Designing a nanobody against an HSP20-like chaperone

The target, an HSP20-like chaperone from leotiomyceta: MNQFWNQFNESQDTTKAAETEDHNPDADIFDTENAFVVHVSLPGAKKEDVGVNWDAEKSELSIAGVIYRPGEEEFLKTLAMNERKVGPFERKIRLGTRATPAHIDADSITAKLEDGILRVEVPKLDTGYVEIRKVDIE

The starting nanobody (VHH): EVQLVESGGGLVQAGGSLRLSCAASGSISETILRRWYRQAPGKQRELVASIFSNGSINYVDSVKGRFTISRDNAENTLYLQMNSLKPEDTAVYYCWDAPYSPNEDPYWGQGTQVTVSS

A model of the two together, with the target as the first chain:
């Protein structure tokens, strides 16, 4: 009978699953009038280890990078429990919908990493510059 | 097993240019982040430039506008174009590769010497 061991394995499986699954950080999306604001959970990340990019063809915000455990090698050798999600990560977030396509000012995207949260502000294009009146009418 | 091999280093006068290449040999796994580091004599190795799998690029302030990192995924080659070189750029330059797999350690190249004379 293995029910007692299965209960411990279920708890350990949750911990192991968090360690062995793709590191796909959680995110919130705020759809405001002038911008999408995205919060991505990246505890322990350094700003130089995180890259943010916009894929216009897929209307996706892409966040990629690596989280390292802090400390020098001698300290890191003393690791006895390793529940934190570290290592390579990637998250892709679609912004906009089919009915309301995202018209993004990619050159104005900003990001700030603070308190383990990456805050990405993705400004929306607000103009008739994307209208085809100046091309098709003339 | 992946090996990274740098080339393109050498001696150059201040104000000159060099282009470093880093070719991978062997089987290639997915990479999340590729970098150039450099180490001047008696100093710790420092980050120079990064290129992420999603195309994002970052530079250390001292090389912005002078160095350009790029990659050729079909040839699995990383480049560093170094323009307007200064004597303080003198160092051994290393390429570095962080595969996406959590079970693989990052790879280091053997390094290539860049010497900028005044």
């Amino acid at each position: 009978m293995n029910q007692f061991w299965n209960q411990f394995n279920e708890s350990q499986d949750t911990t192991k699953a968090a360690e062995t699954e793709d590191h796909n950080p959680d995110a919130d999306i705020f759809d405001t009038e002038n911008a999408f604001v995205v919060h991505v959970s990246l505890p322990g990340a350094k700003k130089e280890d995180v890259g943010v990019n916009w894929d216009a063809e897929k209307s996706e915000l892409s966040i990629a990078g690596v989280i390292y455990r802090p400390g020098e090698e001698e300290f890191l050798k003393t690791l006895a429990m390793n529940e934190r999600k570290v290592g390579p990560f990637e998250r892709k977030i679609r912004l906009g919908t089919r009915a309301t396509p995202a018209h993004i000012d990619a050159d104005s995207i900003t990001a700030k990493l603070e308190d383990g949260i990456l805050r990405v502000e993705v400004p929306k294009l607000d103009t008739g510059y994307v209208e085809i009146r100046k091309v098709d009418i003339e | 097993e992946v090996q990274l091999v740098e080339s393109g280093g050498g001696l150059v006068q201040a104000g000159g240019s060099l282009r470093l290449s880093c070719a991978a040999s062997g089987s290639i796994s997915e990479t999340i982040l590729r970098r150039w580091y450099r180490q001047a004599p008696g100093k710790q190795r420092e980050l120079v430039a990064s290129i992420f799998s999603n195309g994002s690029i970052n530079y250390v302030d001292s090389v912005k506008g002078r160095f350009t990192i790029s990659r050729d995924n079909a040839e699995n080659t990383l480049y560093l174009q170094m323009n307007s070189l200064k004597p303080e750029d003198t160092a051994v330059y290393y390429c570095w590769d962080a595969p996406y797999s959590p079970n693989e350690d990052p790879y280091w190249g053997q390094g290539t010497q860049v010497t900028v004379s005044s």

The site lies mostly on target strands, at V50 to N53, S62 to V66 and P88 to E90, with loop residues K47, E48, D49, Y68 and V86 around them. The target's G51, A64 and G65 have little or no side chain, which leaves the backbone accessible. Numbering runs sequentially along each chain and follows no antibody scheme.

All structures and binding effects here are computed, not measured, and may be mistaken. Each variant is made from the baseline, the best design so far, and compared with it. Swaps are always in the binder.

Q: What comes of P to K at position 102, in CDR3, where the proline has no steady contact with the target?

A: The variant is predicted to bind more tightly and becomes the baseline. The lysine hydrogen-bonds to the backbone of target N82 and rests against target V86. Its reach may be the advantage, despite bringing a positive charge near target R69.

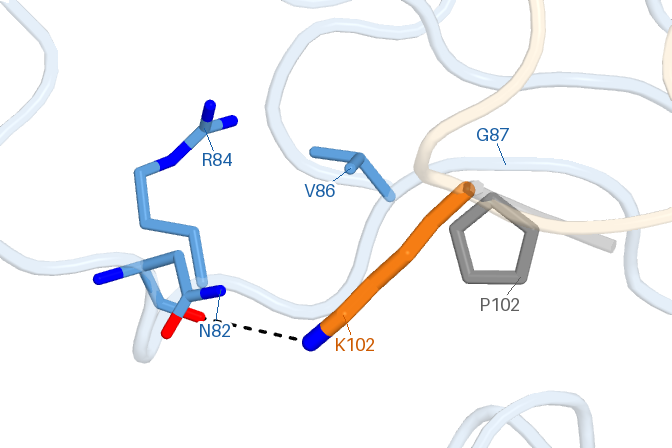
P to K at position 102, with the old side chain in gray overlaid on the new pose, the new one in orange, and target N82, R84, V86 and G87 in blue. Here and below, any dashes link polar atoms that lie close in one sampled model; the discussion ignores those that don't recur across predictions.

Q: The binder's neighboring S101 only grazes target P88. What does S to T at position 101 do?

A: Predicted binding is about the same, so the serine stays. Threonine also just grazes target P88, and its extra methyl group seems to find nothing useful.

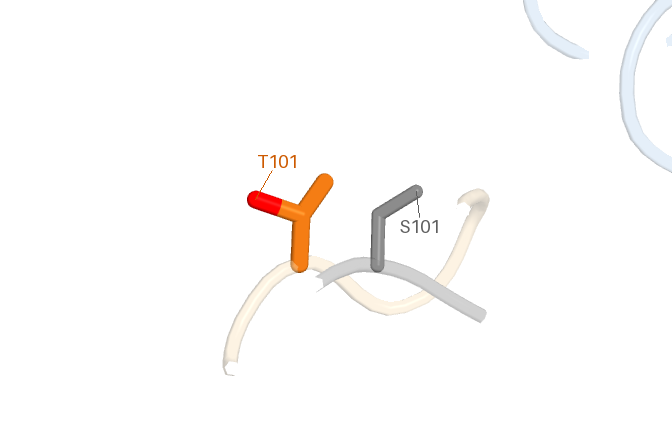
S to T at position 101, with the old binder overlaid on the new pose and no target residue close enough to draw.

Q: What about Y to E at position 100 with K to W at position 102? The CDR3 tyrosine brushes target P88, while the lysine meets target N82 and V86.

A: This pair is predicted to bind more weakly and is dropped. The glutamate still brushes target P88, and the tryptophan lies against target V86 and G87 without the lysine's hydrogen bond. Either that loss or the added negative charge could be responsible.

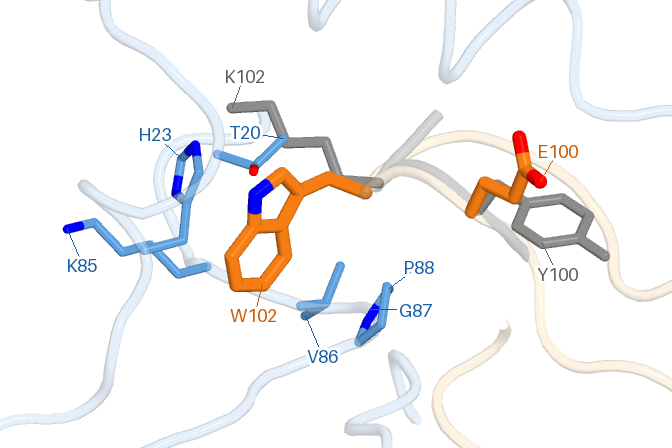
Y to E at position 100 and K to W at position 102, overlaid on the new pose near target V86, G87 and P88.

Q: In CDR1, R35 forms a salt bridge with target D49 and a hydrogen bond to the backbone of target E48. In CDR2, S53 lightly touches target A64 and E90. How does R to S at position 35 fare with S to N at position 53?

A: It is predicted to bind much more weakly. The new serine has no steady contact, while the asparagine keeps the same light touches. Losing the arginine's hold on the acidic loop is the likelier cause, though the swaps are not tested separately.

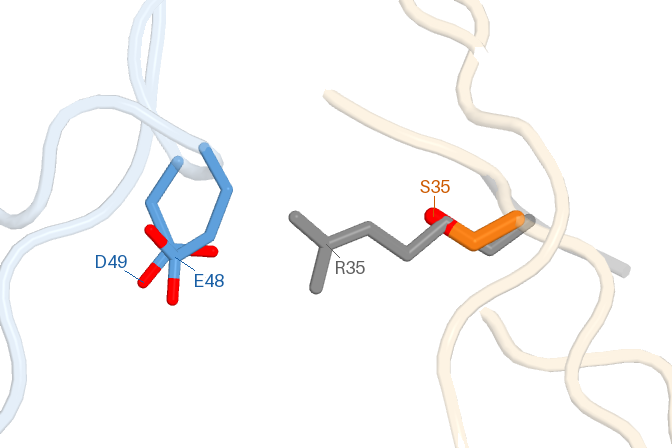
R to S at position 35, beside target E48 and D49.

Q: F52 in CDR2 lies across target D49, V50, G51, A64 and G65, and the binder's Y100 grazes target P88. What follows from F to L at position 52 with Y to H at position 100?

A: The baseline holds, as the variant is predicted to bind much more weakly. Leucine packs only against target A64, and histidine grazes P88 as tyrosine does. The lost ring coverage at position 52 is a plausible cause, but the other swap may contribute.

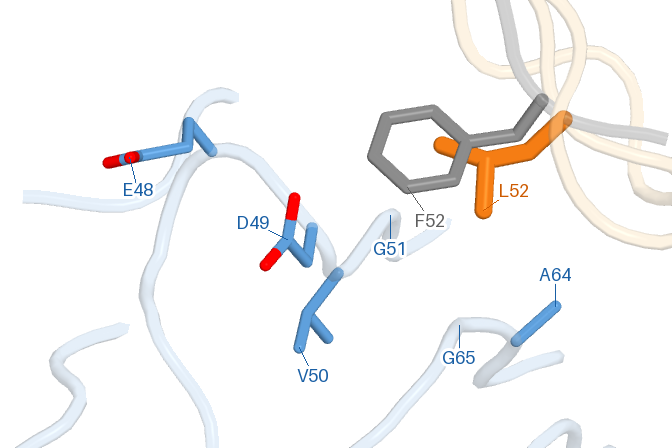
F to L at position 52, with target D49, V50, G51, A64 and G65.

Q: And F to Y at position 52 alone, which adds a hydroxyl to the ring covering that patch?

A: This too is predicted to bind much more weakly. Tyrosine keeps most of the packing and adds hydrogen bonds to the backbone of target E48 and V50, so the contacts do not explain the drop. Stripping water from the hydroxyl may cost more than those bonds repay.

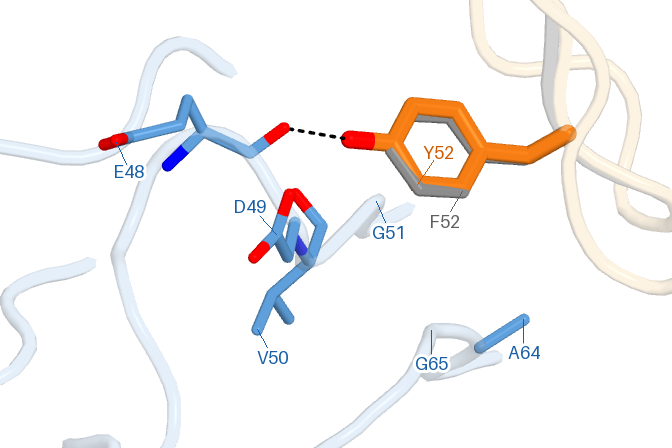
F to Y at position 52, with target E48, D49, V50, G51 and G65.

Q: I32 in CDR1 sits against target A64, G65 and P88, and the binder's S53 skims target A64 and E90. What happens with I to T at position 32 plus S to T at position 53?

A: The result is predicted to bind much more weakly. The binder's T32 keeps only target G65, while T53 touches what the serine does. A smaller, more polar residue at position 32 probably covers the surface less well, although neither swap is isolated.

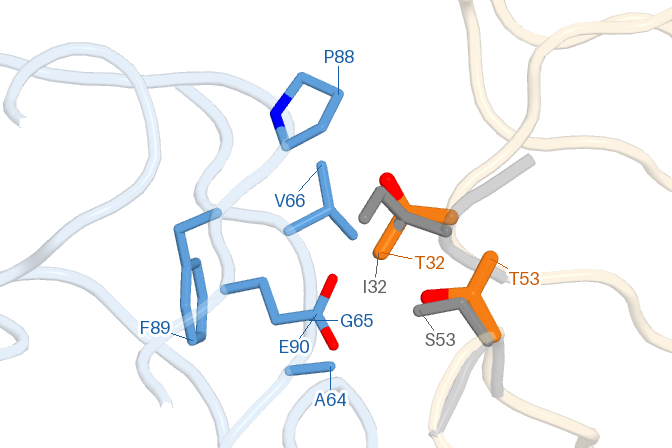
I to T at position 32 and S to T at position 53, with target A64, G65, P88 and E90.

Q: What is the effect of R to P at position 35, replacing the arginine that bonds to target E48 and D49?

A: The variant is predicted to bind much more weakly, and it has no reliable placement on the target. Proline cannot supply the arginine's charge or hydrogen bond, and it may also distort the nanobody's backbone.

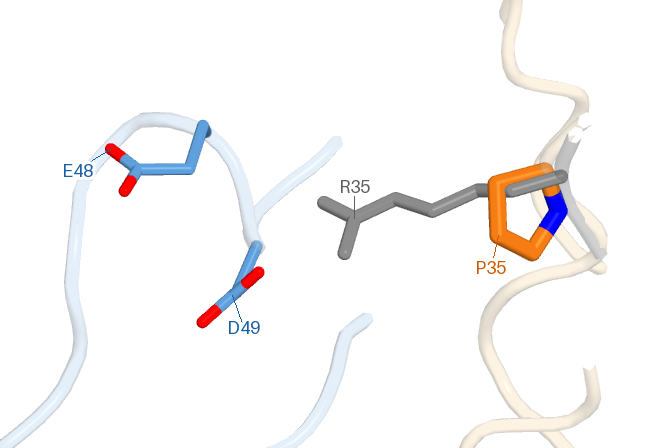
R to P at position 35, with the variant overlaid on the earlier pose beside target E48 and D49.

Q: How does Y to M at position 100 fare, given the tyrosine's faint contact with target P88?

A: Predicted to bind more tightly, it becomes the baseline, carrying M100 along with K102. Methionine lightly touches target P88 and E90. The binder's K102 is no longer close to the like charge of target R69, but it stops packing against target V86, as does the binder's L33 against target V66. These mixed changes do not clearly explain the gain.

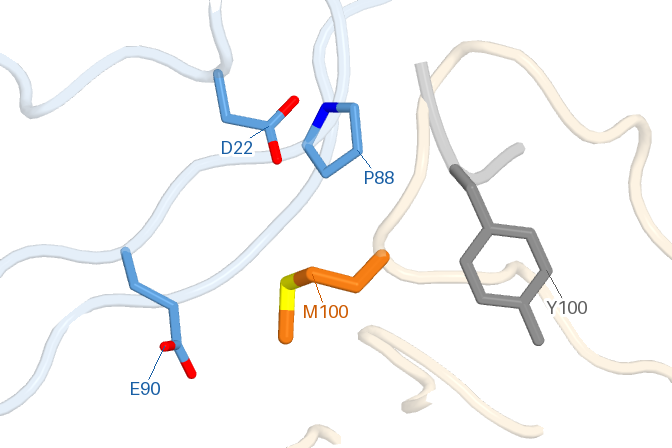
Y to M at position 100, with target D22, P88 and E90.

Q: L33 in CDR1 now only brushes target V66, and N103 in CDR3 has no steady contact. What about L to M at position 33 with N to G at position 103?

A: Predicted binding is essentially unchanged, and neither swap is kept. The pose shifts, and the binder's M33 and I32 both settle against target V66. Extra contact need not bring a predicted gain.

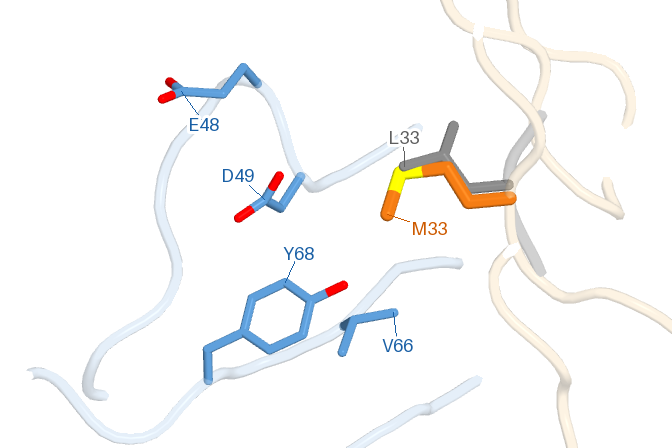
L to M at position 33, with target E48, D49, V66 and Y68.

Q: The binder's I32 now rests on target G65, P88 and E90, and its S101 grazes P88. What do I to E at position 32 and S to W at position 101 do together?

A: With both, the nanobody is predicted to bind much more weakly, and its pose is too uncertain for contacts to be read. A glutamate would bring negative charge to a largely nonpolar spot beside target E90, though the bulky tryptophan could also interfere.

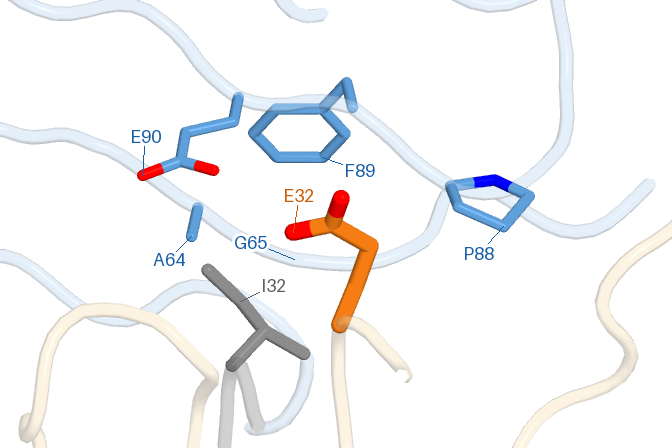
I to E at position 32, with target G65, P88 and E90.

Q: What comes of F to T at position 52, where the baseline's ring covers target D49, V50, G51 and G65?

A: The threonine variant is predicted to bind much more weakly. No dependable pose emerges. A short, polar side chain presumably cannot span the surface that the ring covers.

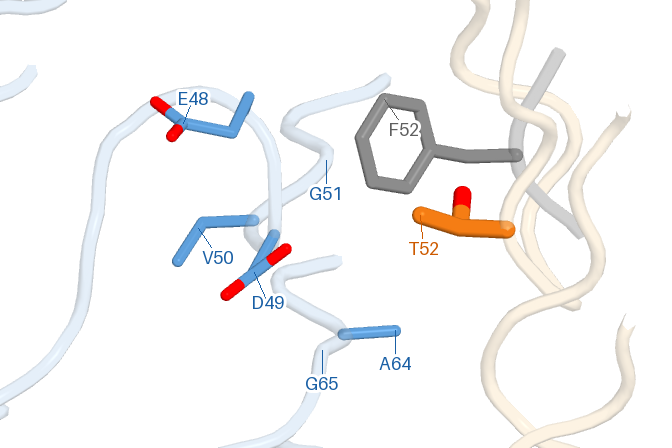
F to T at position 52, with target D49, V50, G51 and G65.

Q: N54 in CDR2 hydrogen-bonds to the backbone of target G51 and S62, to the S62 side chain and, through its own backbone, to target N53. It also packs against target N53, S62 and A64. What does N to S at position 54 do?

A: This variant is predicted to bind much more weakly. Serine keeps the backbone bond to target N53 and some packing against S62, but the other hydrogen bonds vanish. Its small hydroxyl apparently cannot bridge the target strands as the amide does.

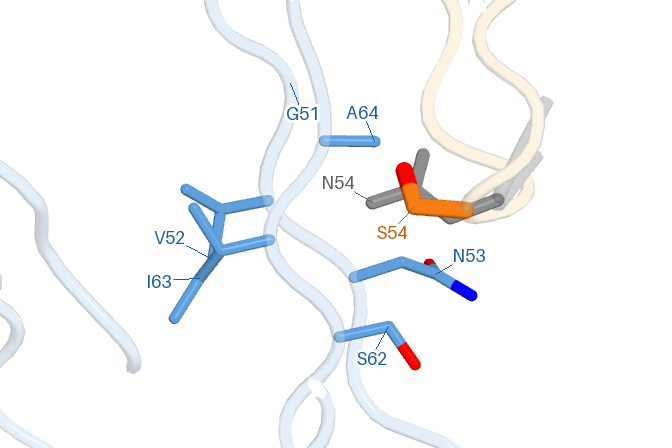
N to S at position 54, with target G51, N53, S62 and A64.

Q: What if that same bridging asparagine is swapped for something longer, with N to R at position 54?

A: Again the nanobody is predicted to bind much more weakly, this time without a trustworthy pose. Arginine is probably too long for the space, and its side chain cannot accept hydrogen bonds as an amide can.

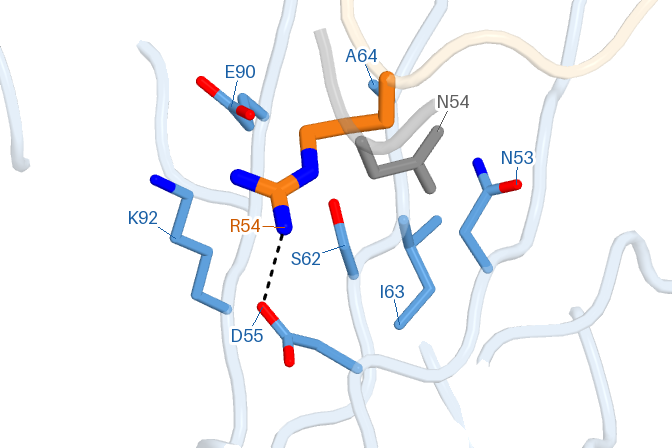
N to R at position 54, with target N53, D55, S62, E90 and K92.

Q: In the current baseline, the binder's K102 makes only glancing contact with target E21, V86 and P88. How does K to H at position 102 compare?

A: It is predicted to bind more weakly, so lysine stays. Histidine packs against target R69 and V86, which leaves the decline unexplained by contacts. A flexible, charged chain may suit this position better than the rings of proline, tryptophan or histidine.

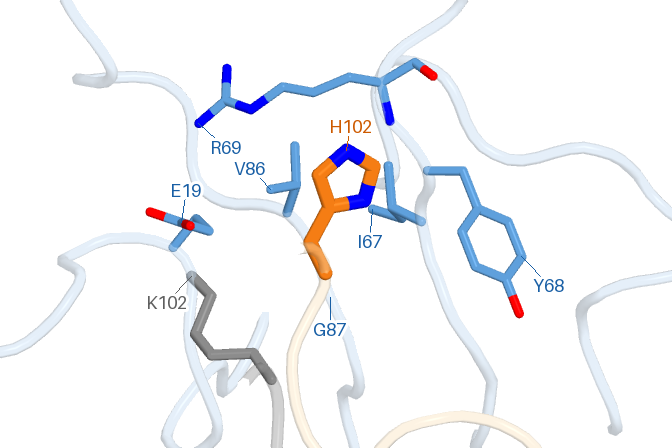
K to H at position 102, with the old binder overlaid on the new pose near target Y68, R69 and V86.

Q: What about F to V at position 52, putting a small nonpolar residue where the ring meets target D49, V50, G51 and G65?

A: The valine variant is predicted to bind much more weakly. It touches target G51 and A64 but loses D49, V50 and G65. Nonpolar character alone seems insufficient without the ring's breadth.

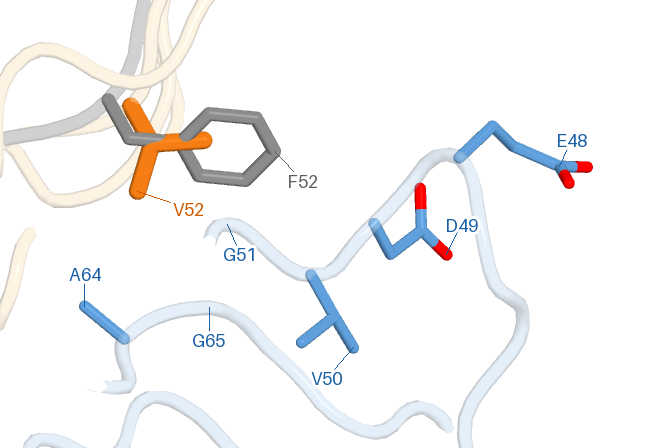
F to V at position 52, with target D49, V50, G51, A64 and G65.

Q: That ring's contacts include the acidic target D49. What follows from F to K at position 52?

A: The variant is predicted to bind much more weakly and cannot be placed with confidence. Any attraction to the acidic loop probably fails to offset losing the flat ring and partly burying a charge.

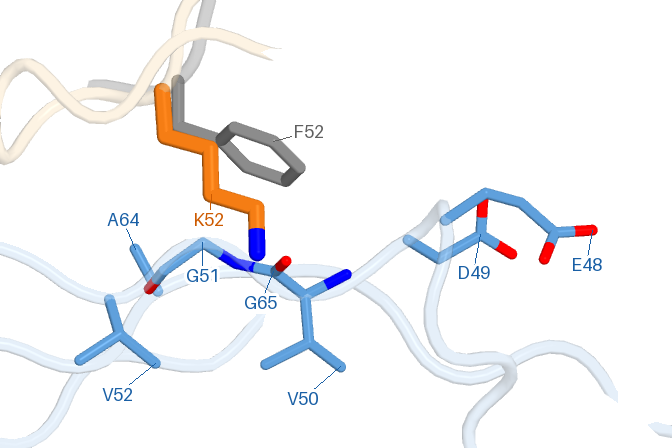
F to K at position 52, with the variant overlaid on the earlier pose beside target E48, D49, G51 and G65.

Q: S56 in CDR2 touches target G51 and hydrogen-bonds to the backbone of target V52, while A98 in CDR3 just reaches target Y68. What happens with S to A at position 56 and A to H at position 98?

A: The pair is predicted to bind more tightly, and both swaps enter the baseline. Alanine gives up the hydrogen bond but fits against target G51 and V52, and histidine meets target V66, Y68 and P88. The binder's L47 and M100 also gain packing against target E48 and E90, respectively. Histidine may fill vacant space, but the credit cannot be divided between the swaps.

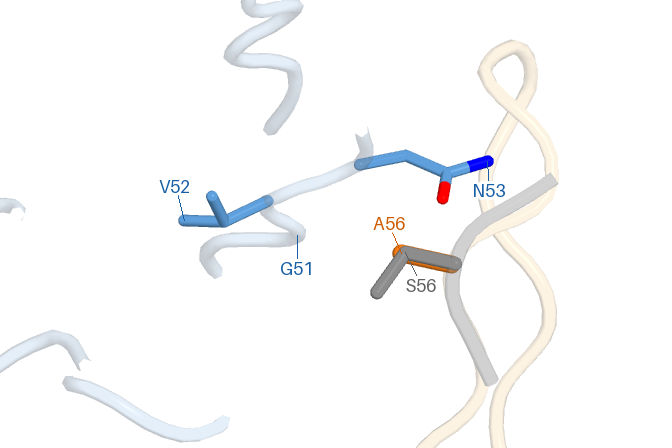
S to A at position 56, with target G51, V52 and N53.

The best design overall carries S to A at position 56, A to H at position 98, Y to M at position 100 and P to K at position 102. It is predicted to bind much more tightly than the start, with a confidently modelled interface.

Its sequence: EVQLVESGGGLVQAGGSLRLSCAASGSISETILRRWYRQAPGKQRELVASIFSNGAINYVDSVKGRFTISRDNAENTLYLQMNSLKPEDTAVYYCWDHPMSKNEDPYWGQGTQVTVSS

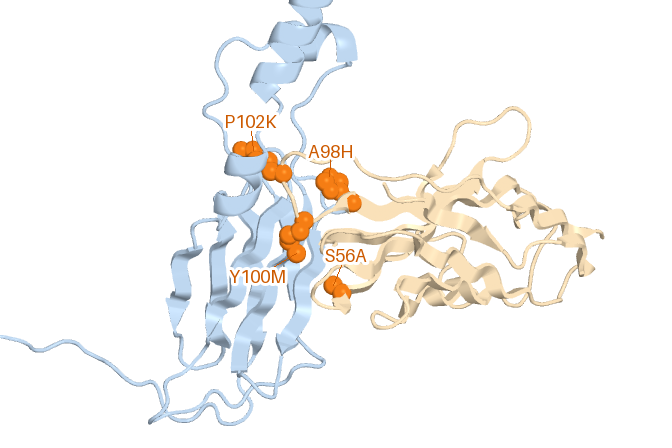
The whole final complex, with the target in pale blue, the binder in pale orange and the side chains that differ from the start as orange spheres.

For this target, the predictions favor keeping a core of binder residues in CDR1 and CDR2. F52 lays a plain aromatic ring over target G51 and G65, and N54 bridges target G51 and S62 with its amide. R35 offers a long, positive side chain to the loop at target E48 and D49, and I32 provides nonpolar bulk against target G65 and P88. The evidence for these last two is less direct, coming from paired swaps and a proline.

Around that core, the predictions favor flexible methionine and lysine at binder positions 100 and 102, and a small alanine at 56 together with histidine at 98. They disfavor shrinking, charging or adding a hydroxyl to the residue at 52, replacing the amide at 54, removing the arginine at 35, making position 32 polar, or putting a ring at 102.